Biochemist: The target is a DUF1659 domain-containing protein from Peptostreptococcaceae incertae sedis, possibly just one domain of it: MPVNSIKTETSLRLRYSLGLDQNGIEKFQTKTIRNFRVNILDNDLYQFADMLSNLQENFLVSVNRIDNSILSE

The starting binder is a nanobody, numbered sequentially along its chain: QVQLVESGGGLVQAGGSLRLSCVVSGSVENIVNTGWYRQAPGKQRELVAAIQGSGKTRYVDSVKGRFTISKDNAKKTVYLQMNSLKPEDTADYFCNLERFSYTPAEVWGQGTQVTVSS

Structure prediction before any mutation:
């Protein structure tokens, strides 16, 4: 019995470094942007994340594409 | 597949300089950042410097003003210029690359040893 996968949501998660706190421990901030078109290309998401990161001062540590799908038979 | 090859390590006297190189081979699209980490015996691996695709840089405080990270996109190479070296800079230095939309997102080199004598 084959299982079908239907992509329902694409989100982008950007993780920034906020530098060191008063105890010398690096702090991070995560920004999640939701409701992208599910067929959006990785290259377009990457270029958007890069441009967005350059509109603020913190260093971009990582970027993740998050795809949610429903599974049905 | 992506591979990282470090070079430029060696033995240098305190106050001296070294330039580390990290050559990136394979598919190199959508690089979020590339960086240098170091690990001294008995210590955890720590960030030294990193550079974003846009050119934004980050340094650990202990190397600010002495180390400079840079890249040459045409040569697919990331450099760490290390000036005014101190014995506490002695460590294995590892190149690291963070990618978008890959698993695993991180790729590591094999490392290059830097030893700073007093």
């Amino acid at each position: 019995m084959p299982v079908n996968s239907i992509k329902t949501e694409t989100s982008l998660r950007l993780r920034y470094s906020l530098g060191l706190d008063q105890n010398g421990i690096e702090k991070f901030q995560t920004k999640t942007i939701r409701n992208f078109r599910v067929n959006i290309l990785d290259n377009d998401l990457y270029q958007f994340a890069d441009m967005l990161s350059n509109l603020q001062e913190n260093f971009l540590v990582s970027v993740n594409r998050i795809d949610n799908s429903i599974l049905s038979e | 597949q992506v591979q990282l090859v470090e070079s430029g390590g060696g033995l240098v006297q305190a106050g001296g300089s070294l330039r580390l190189s990290c050559v990136v081979s394979g598919s190199v699209e959508n690089i979020v950042n590339t960086g240098w980490y170091r690990q001294a015996p008995g210590k955890q691996r720590e960030l030294v410097a990193a550079i974003q695709g846009s050119g934004k840089t980050r340094y650990v405080d202990s190397v600010k003003g002495r180390f400079t990270i840079s890249k040459d996109n045409a040569k697919k190479t990331v450099y760490l210029q290390m000036n005014s070296l101190k014995p506490e800079d002695t460590a294995d230095y590892f190149c690291n690359l963070e990618r978008f939309s890959y698993t695993p997102a991180e790729v590591w080199g094999q490392g290059t040893q830097v030893t700073v004598s007093s």

Where do they meet?

Structural biologist: The site includes the target's helical residues Asp42, Tyr46 and Ser53 and a strand running from Phe59 to Arg65, with Ser17 and Glu26 on other strands. All the structures and binding outcomes here are computed, not measured.

Biochemist: Take the swap Phe100→Val in the binder's CDR3. What does the phenylalanine touch?

Structural biologist: It lies against the target's Leu12, Asp42, Leu45, Tyr46, Val63, Asn64 and Arg65. The swap is predicted to be very harmful, and no reliable bound structure emerges. Valine is probably too small to fill that largely hydrophobic space between helix and strand.

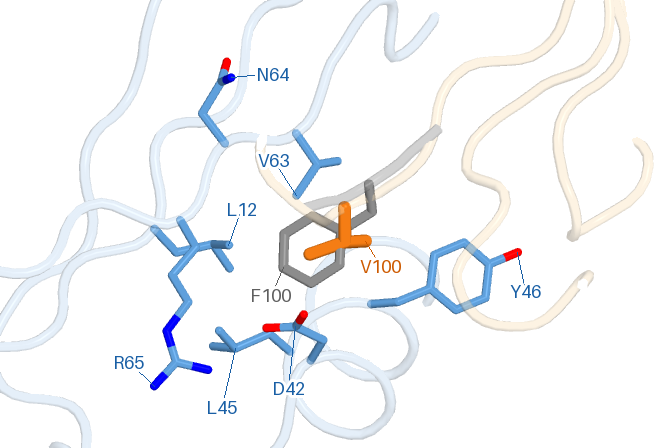
Phe100→Val beside target Leu12, Leu45, Tyr46 and Val63, with the old side chain gray, the new one orange and target residues blue. In every panel, a dashed line is a polar contact in that particular model; the discussion ignores those that don't recur across predictions.

Biochemist: What about Thr57→Trp + Arg58→Phe in CDR2?

Structural biologist: Thr57 only grazes target Phe59. Arg58 rests on Phe59, hydrogen-bonds to target Ser17 and forms a salt bridge with target Glu26. This candidate ranks far lower and cannot be placed with confidence. Phenylalanine cannot make either polar interaction, though the bulky tryptophan may contribute too.

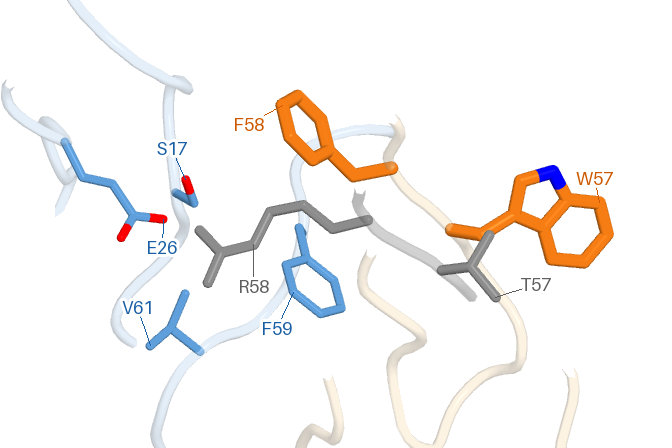
Thr57→Trp + Arg58→Phe with target Ser17, Glu26 and Phe59.

Biochemist: And Asn30→Thr + Arg99→Lys?

Structural biologist: Asn30, in CDR1, leans on target Tyr46, while Arg99, in CDR3, has no lasting contact. Predicted binding is weaker, and the binding geometry becomes uncertain. Branched threonine may fit less well against Tyr46, but the two swaps cannot be separated.

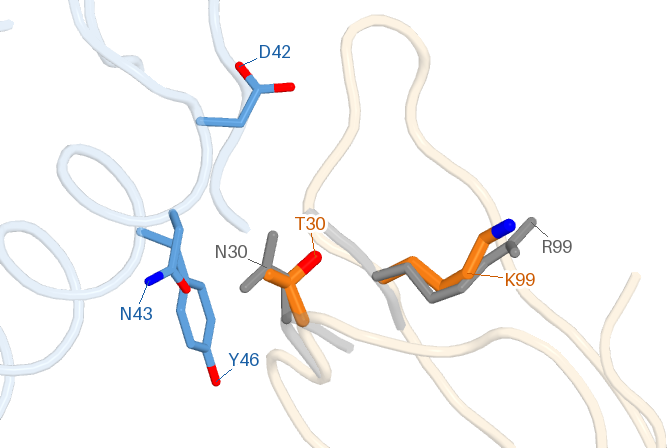
Asn30→Thr + Arg99→Lys with target Asp42, Asn43 and Tyr46.

Biochemist: How does Asn33→Met + Phe100→Asn fare?

Structural biologist: Asn33, in CDR1, touches target Phe59 and hydrogen-bonds to the backbone of target Leu60 and Val61; Phe100 sits between helix and strand. The pair ranks much lower, with no dependable pose. Methionine lacks the amide for those bonds, and asparagine is small and polar for the ring's hydrophobic surroundings, so either could be responsible.

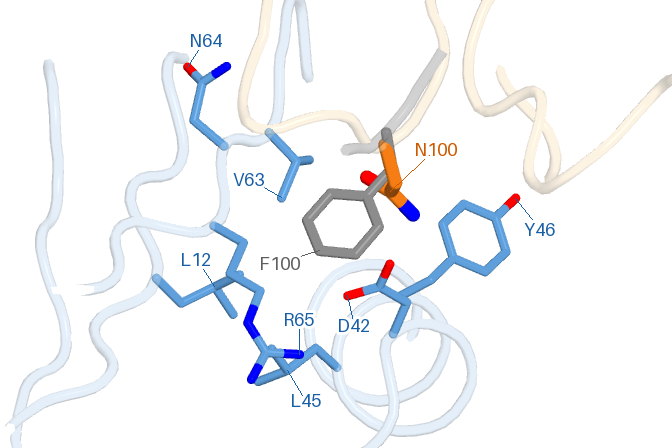
Phe100→Asn overlaid on the earlier pose, near target Leu12, Leu45, Tyr46 and Val63.

Biochemist: What happens with Phe100→Leu?

Structural biologist: This replaces the ring against target Leu12, Leu45, Tyr46 and Val63 with another hydrophobic group. Predicted binding is far weaker, and the complex is poorly defined. Hydrophobicity alone seems insufficient, which suggests that the ring's size and flat shape matter.

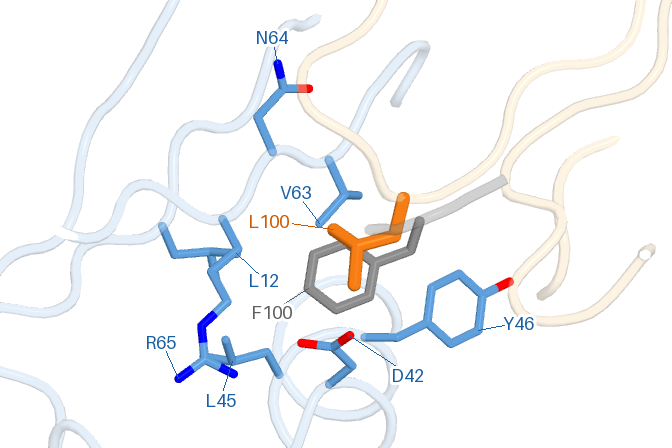
Phe100→Leu among target Leu12, Leu45, Tyr46 and Val63.

Biochemist: What does Gln52→Ile change in CDR2?

Structural biologist: Gln52 packs against target Phe59 and Leu60, and hydrogen-bonds to target Ser53 and the Leu60 backbone. The candidate ranks far lower and finds no convincing placement. Isoleucine offers packing surface but no polar group, so the lost hydrogen bonding is a likely cause.

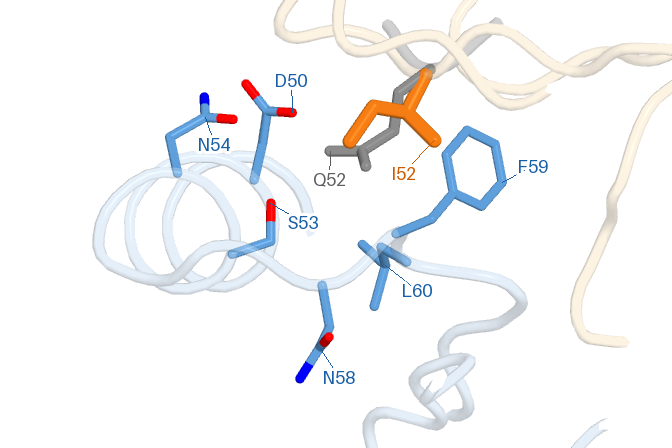
Gln52→Ile overlaid on the earlier pose, near target Ser53, Phe59 and Leu60.

Biochemist: And Gln52→Glu + Ser101→Arg?

Structural biologist: Gln52 makes those same bonds, and Ser101, in CDR3, touches and hydrogen-bonds to target Asp42. Together the swaps are predicted to be very harmful, leaving the pose unresolved. Glutamate keeps glutamine's shape but cannot donate a hydrogen bond. Arginine complements Asp42 in charge, yet may be too long. Neither effect is isolated.

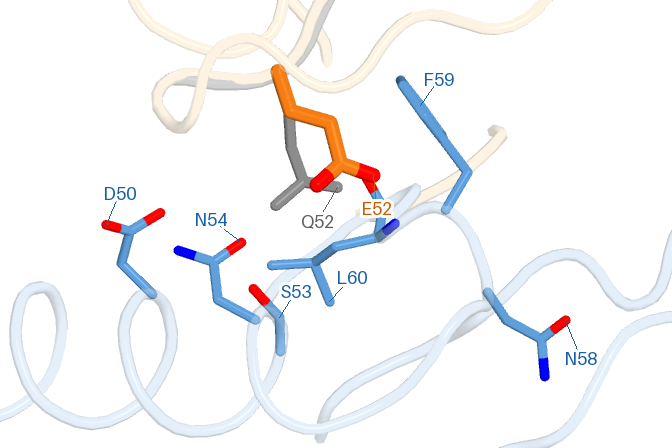
Gln52→Glu overlaid on the earlier pose, near target Ser53, Phe59 and Leu60.

Biochemist: What of Ser54→Tyr + Arg58→Met in CDR2?

Structural biologist: The binder's Ser54 hydrogen-bonds to target Asn54, and Arg58 reaches target Ser17, Glu26 and Phe59. Predicted binding is much weaker, without a trustworthy structure. Methionine resembles arginine's stem but lacks its charged tip, and tyrosine might also crowd the helix.

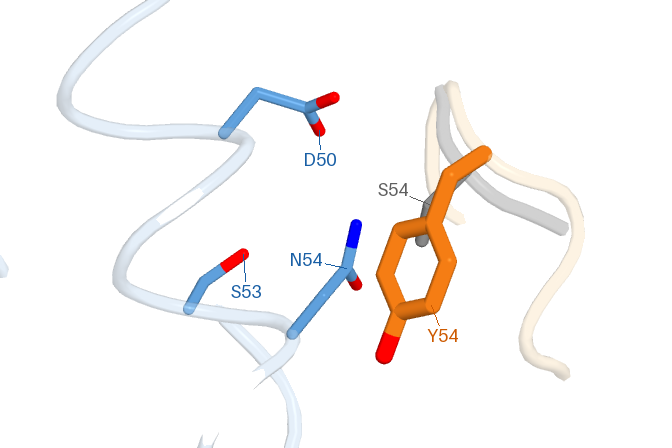
Ser54→Tyr overlaid on the earlier pose, near target Asp50, Ser53 and Asn54.

Biochemist: And Arg58→Tyr alone?

Structural biologist: Here only the arginine that pairs with target Glu26 and contacts Ser17 and Phe59 changes. The candidate ranks far lower, with no settled binding mode. Tyrosine can pack and hydrogen-bond, but like phenylalanine and methionine it is uncharged, which points to the salt bridge as important.

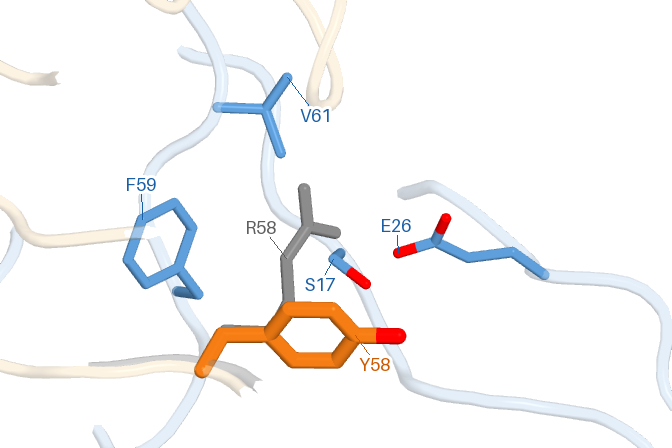
Arg58→Tyr overlaid on the earlier pose, near target Ser17, Glu26 and Phe59.

Biochemist: What about Gly53→Pro in CDR2?

Structural biologist: The glycine has no consistent contact with the target. The swap is predicted to be helpful, and this candidate becomes the working design. Pro53 just brushes target Tyr46, which hardly explains the gain. Proline restricts the backbone, so it may hold the loop in a shape suited to binding.

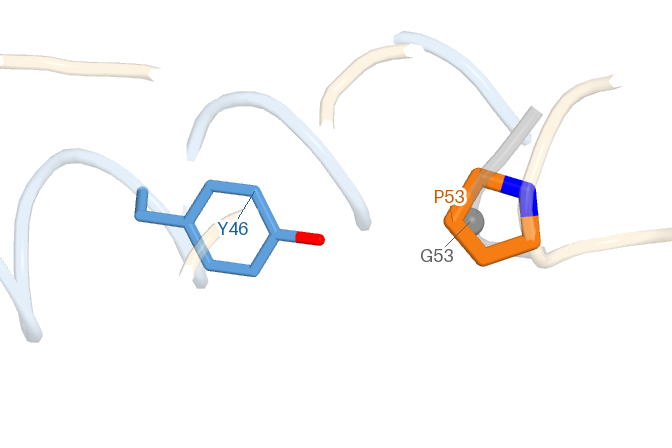
Gly53→Pro beside target Tyr46.

Biochemist: With Pro53 in place, how does Gln52→Val do?

Structural biologist: In this background, Gln52 lies against target Phe59 and Leu60 and bonds to the Leu60 backbone. Predicted binding is far weaker than for the working design, and the placement is unreliable. Valine, isoleucine and glutamate all lack a side-chain hydrogen-bond donor, so glutamine's amide is probably what suits this spot.

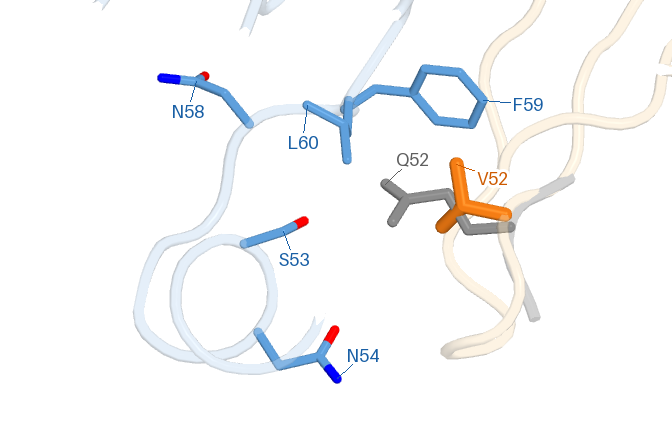
Gln52→Val overlaid on the earlier pose, near target Ser53, Phe59 and Leu60.

Biochemist: And Ala50→Val + Ser101→Pro?

Structural biologist: Ala50, in CDR2, sits against target Phe59, and Ser101 bonds to target Asp42. This pair ranks much lower and yields no credible complex. Valine may crowd Phe59, while proline removes the hydroxyl and constrains the backbone beside the binder's Phe100. Either or both could matter.

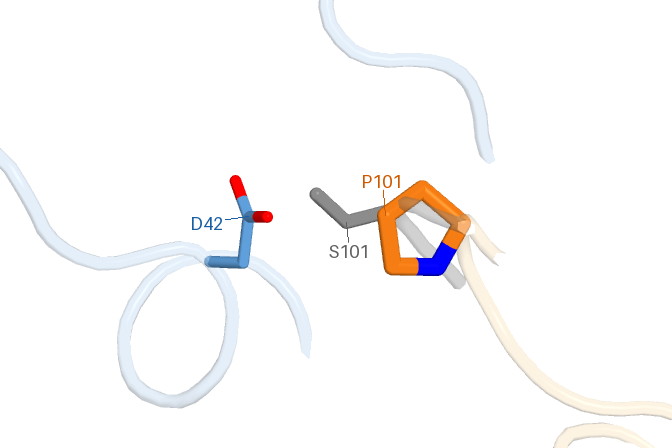
Ser101→Pro beside target Asp42.

Biochemist: What does Glu98→Val do in CDR3?

Structural biologist: Glu98 rests against target Ser62. The swap is predicted to be harmless, with about the same rank, and is not carried forward. Val98 makes only a glancing contact with target Val61, so neither the charge nor the Ser62 contact appears essential.

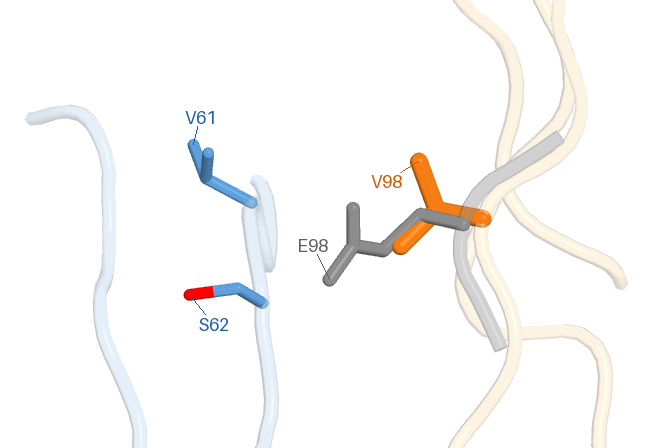
Glu98→Val near target Val61 and Ser62.

Biochemist: And Thr103→Asp, also in CDR3?

Structural biologist: Thr103 makes no persistent contact with the target. Predicted binding is essentially unchanged, and the working design keeps threonine. Aspartate stays clear of the target too, so its charge presumably has little to act on.

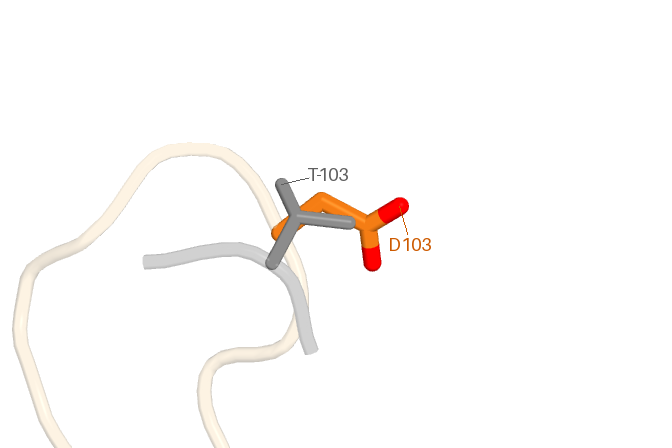
Thr103→Asp, with no target residue close enough to be drawn.

Biochemist: How about Ile31→Leu in CDR1?

Structural biologist: Ile31 hydrogen-bonds to target Tyr46 through its own backbone. The candidate ranks far lower, with no clear pose. The contacts do not explain this, since leucine has the same backbone groups. Isoleucine's branching near the main chain may help shape the loop.

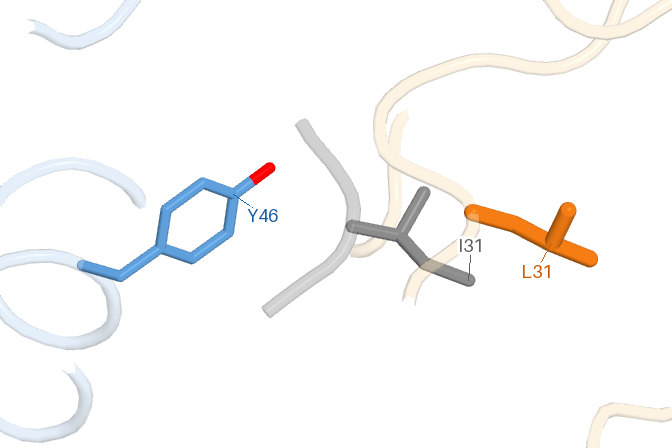
Ile31→Leu beside target Tyr46.

Biochemist: What about Val28→Ile + Asn30→Tyr in the same loop?

Structural biologist: Val28 has no regular contact, and Asn30 touches target Tyr46. Predicted binding is stronger, and both swaps enter the working design alongside Pro53. Ile28 remains off the interface, while Tyr30 spreads over target Asp42, Asn43 and Tyr46 and hydrogen-bonds to the Asn43 backbone. A large ring with a polar tip plausibly covers this helix better than asparagine or threonine, although Ile28 could contribute indirectly.

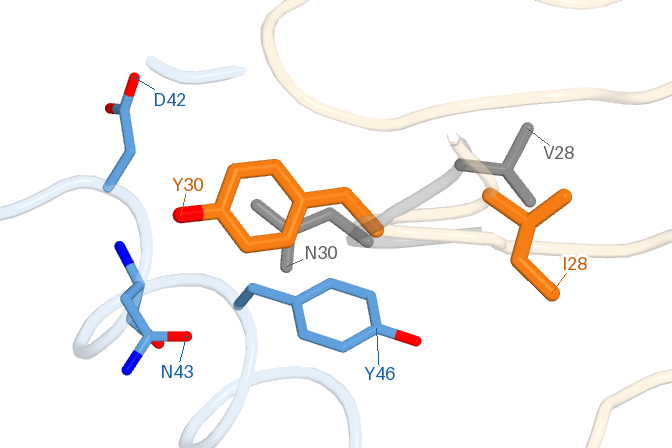
Val28→Ile + Asn30→Tyr with target Asp42, Asn43 and Tyr46.

Biochemist: And Lys56→Asn in CDR2?

Structural biologist: Lys56 hydrogen-bonds to the backbone of target Ser53, Gln56 and Asn58, and lies along target Glu57 and Phe59. The swap is predicted to be harmful. Asn56 only skims Glu57, Asn58 and Phe59, and although the binder's Arg58 regains a hydrogen bond to target Ser17, that does not compensate. Lysine's long, positively charged side chain probably reaches backbone carbonyls that asparagine cannot.

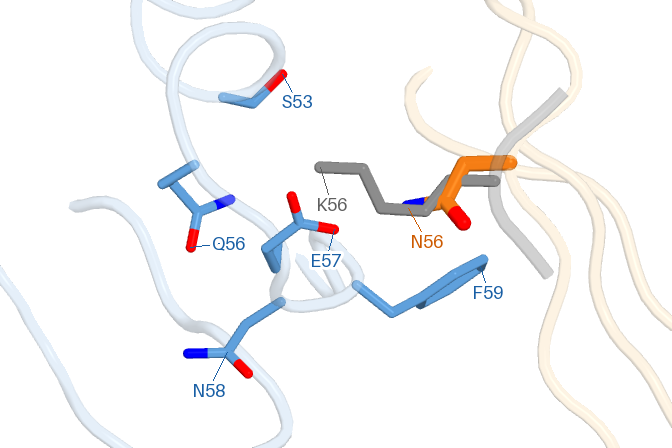
Lys56→Asn near target Ser53, Gln56, Glu57, Asn58 and Phe59.

Biochemist: What happens with Phe100→Lys + Ser101→Lys?

Structural biologist: Phe100 lies among target Leu12, Leu45, Tyr46 and Val63, and Ser101 bonds to target Asp42. The candidate ranks far lower, and its position on the target is uncertain. Any attraction to Asp42 seems unable to offset losing the ring and the hydroxyl, though their separate costs are unknown.

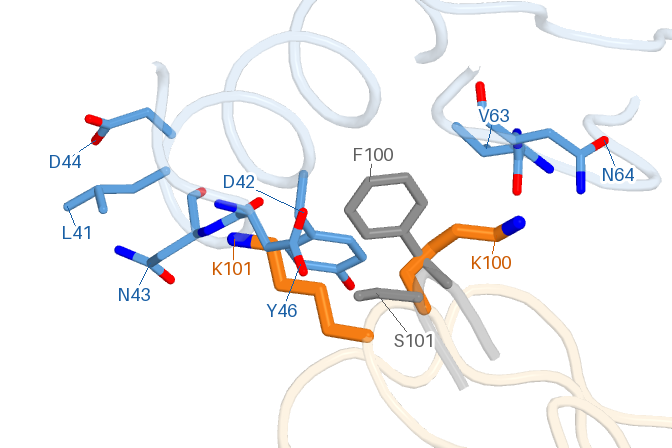
Phe100→Lys + Ser101→Lys overlaid on the earlier pose, near target Asp42, Tyr46 and Val63.

Biochemist: Which design ranks highest overall?

Structural biologist: The one carrying Val28→Ile + Asn30→Tyr + Gly53→Pro: QVQLVESGGGLVQAGGSLRLSCVVSGSIEYIVNTGWYRQAPGKQRELVAAIQPSGKTRYVDSVKGRFTISKDNAKKTVYLQMNSLKPEDTADYFCNLERFSYTPAEVWGQGTQVTVSS

Its predicted binding is much stronger than the starting design's, and the modelled interface is moderately confident. The binder's Ser54 no longer bonds steadily to target Asn54, and its framework residue Asp61 now touches target Leu20.

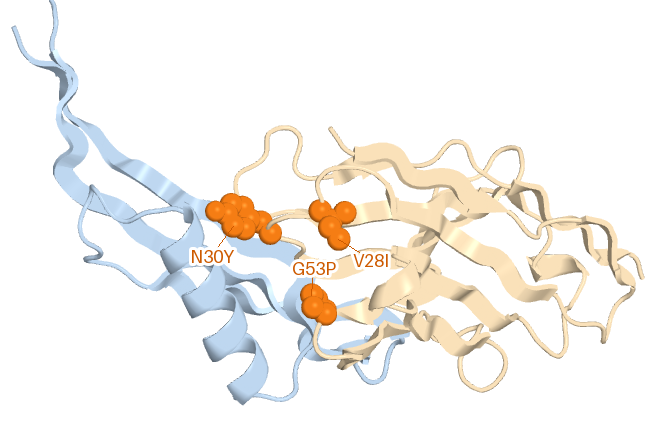
The whole final complex, with the target pale blue, the binder pale orange and the side chains that differ from the start as orange spheres.

Biochemist: So what does this target want from a binder?

Structural biologist: The predictions favor an aromatic ring at binder position 100, between the target's helix and strand, and polar side chains with the right reach: Gln52 to the target's Leu60 backbone, Lys56 to the backbone around its Gln56, and Arg58 to its Glu26. They also favor Ile31 and Pro53, perhaps for loop shape, and Tyr30 over the helix, seen only together with Ile28.

The binder's Val32 and Asn33 lie along the target strand, Ala50 meets target Phe59 and Ser101 bonds to target Asp42. Keeping them is prudent, though none is changed alone. Binder positions 98 and 103 look tolerant. The predictions argue against a smaller or charged residue at 100, losing the amide at 52, shortening 56, neutralizing 58, or assuming that leucine can stand in for isoleucine at 31.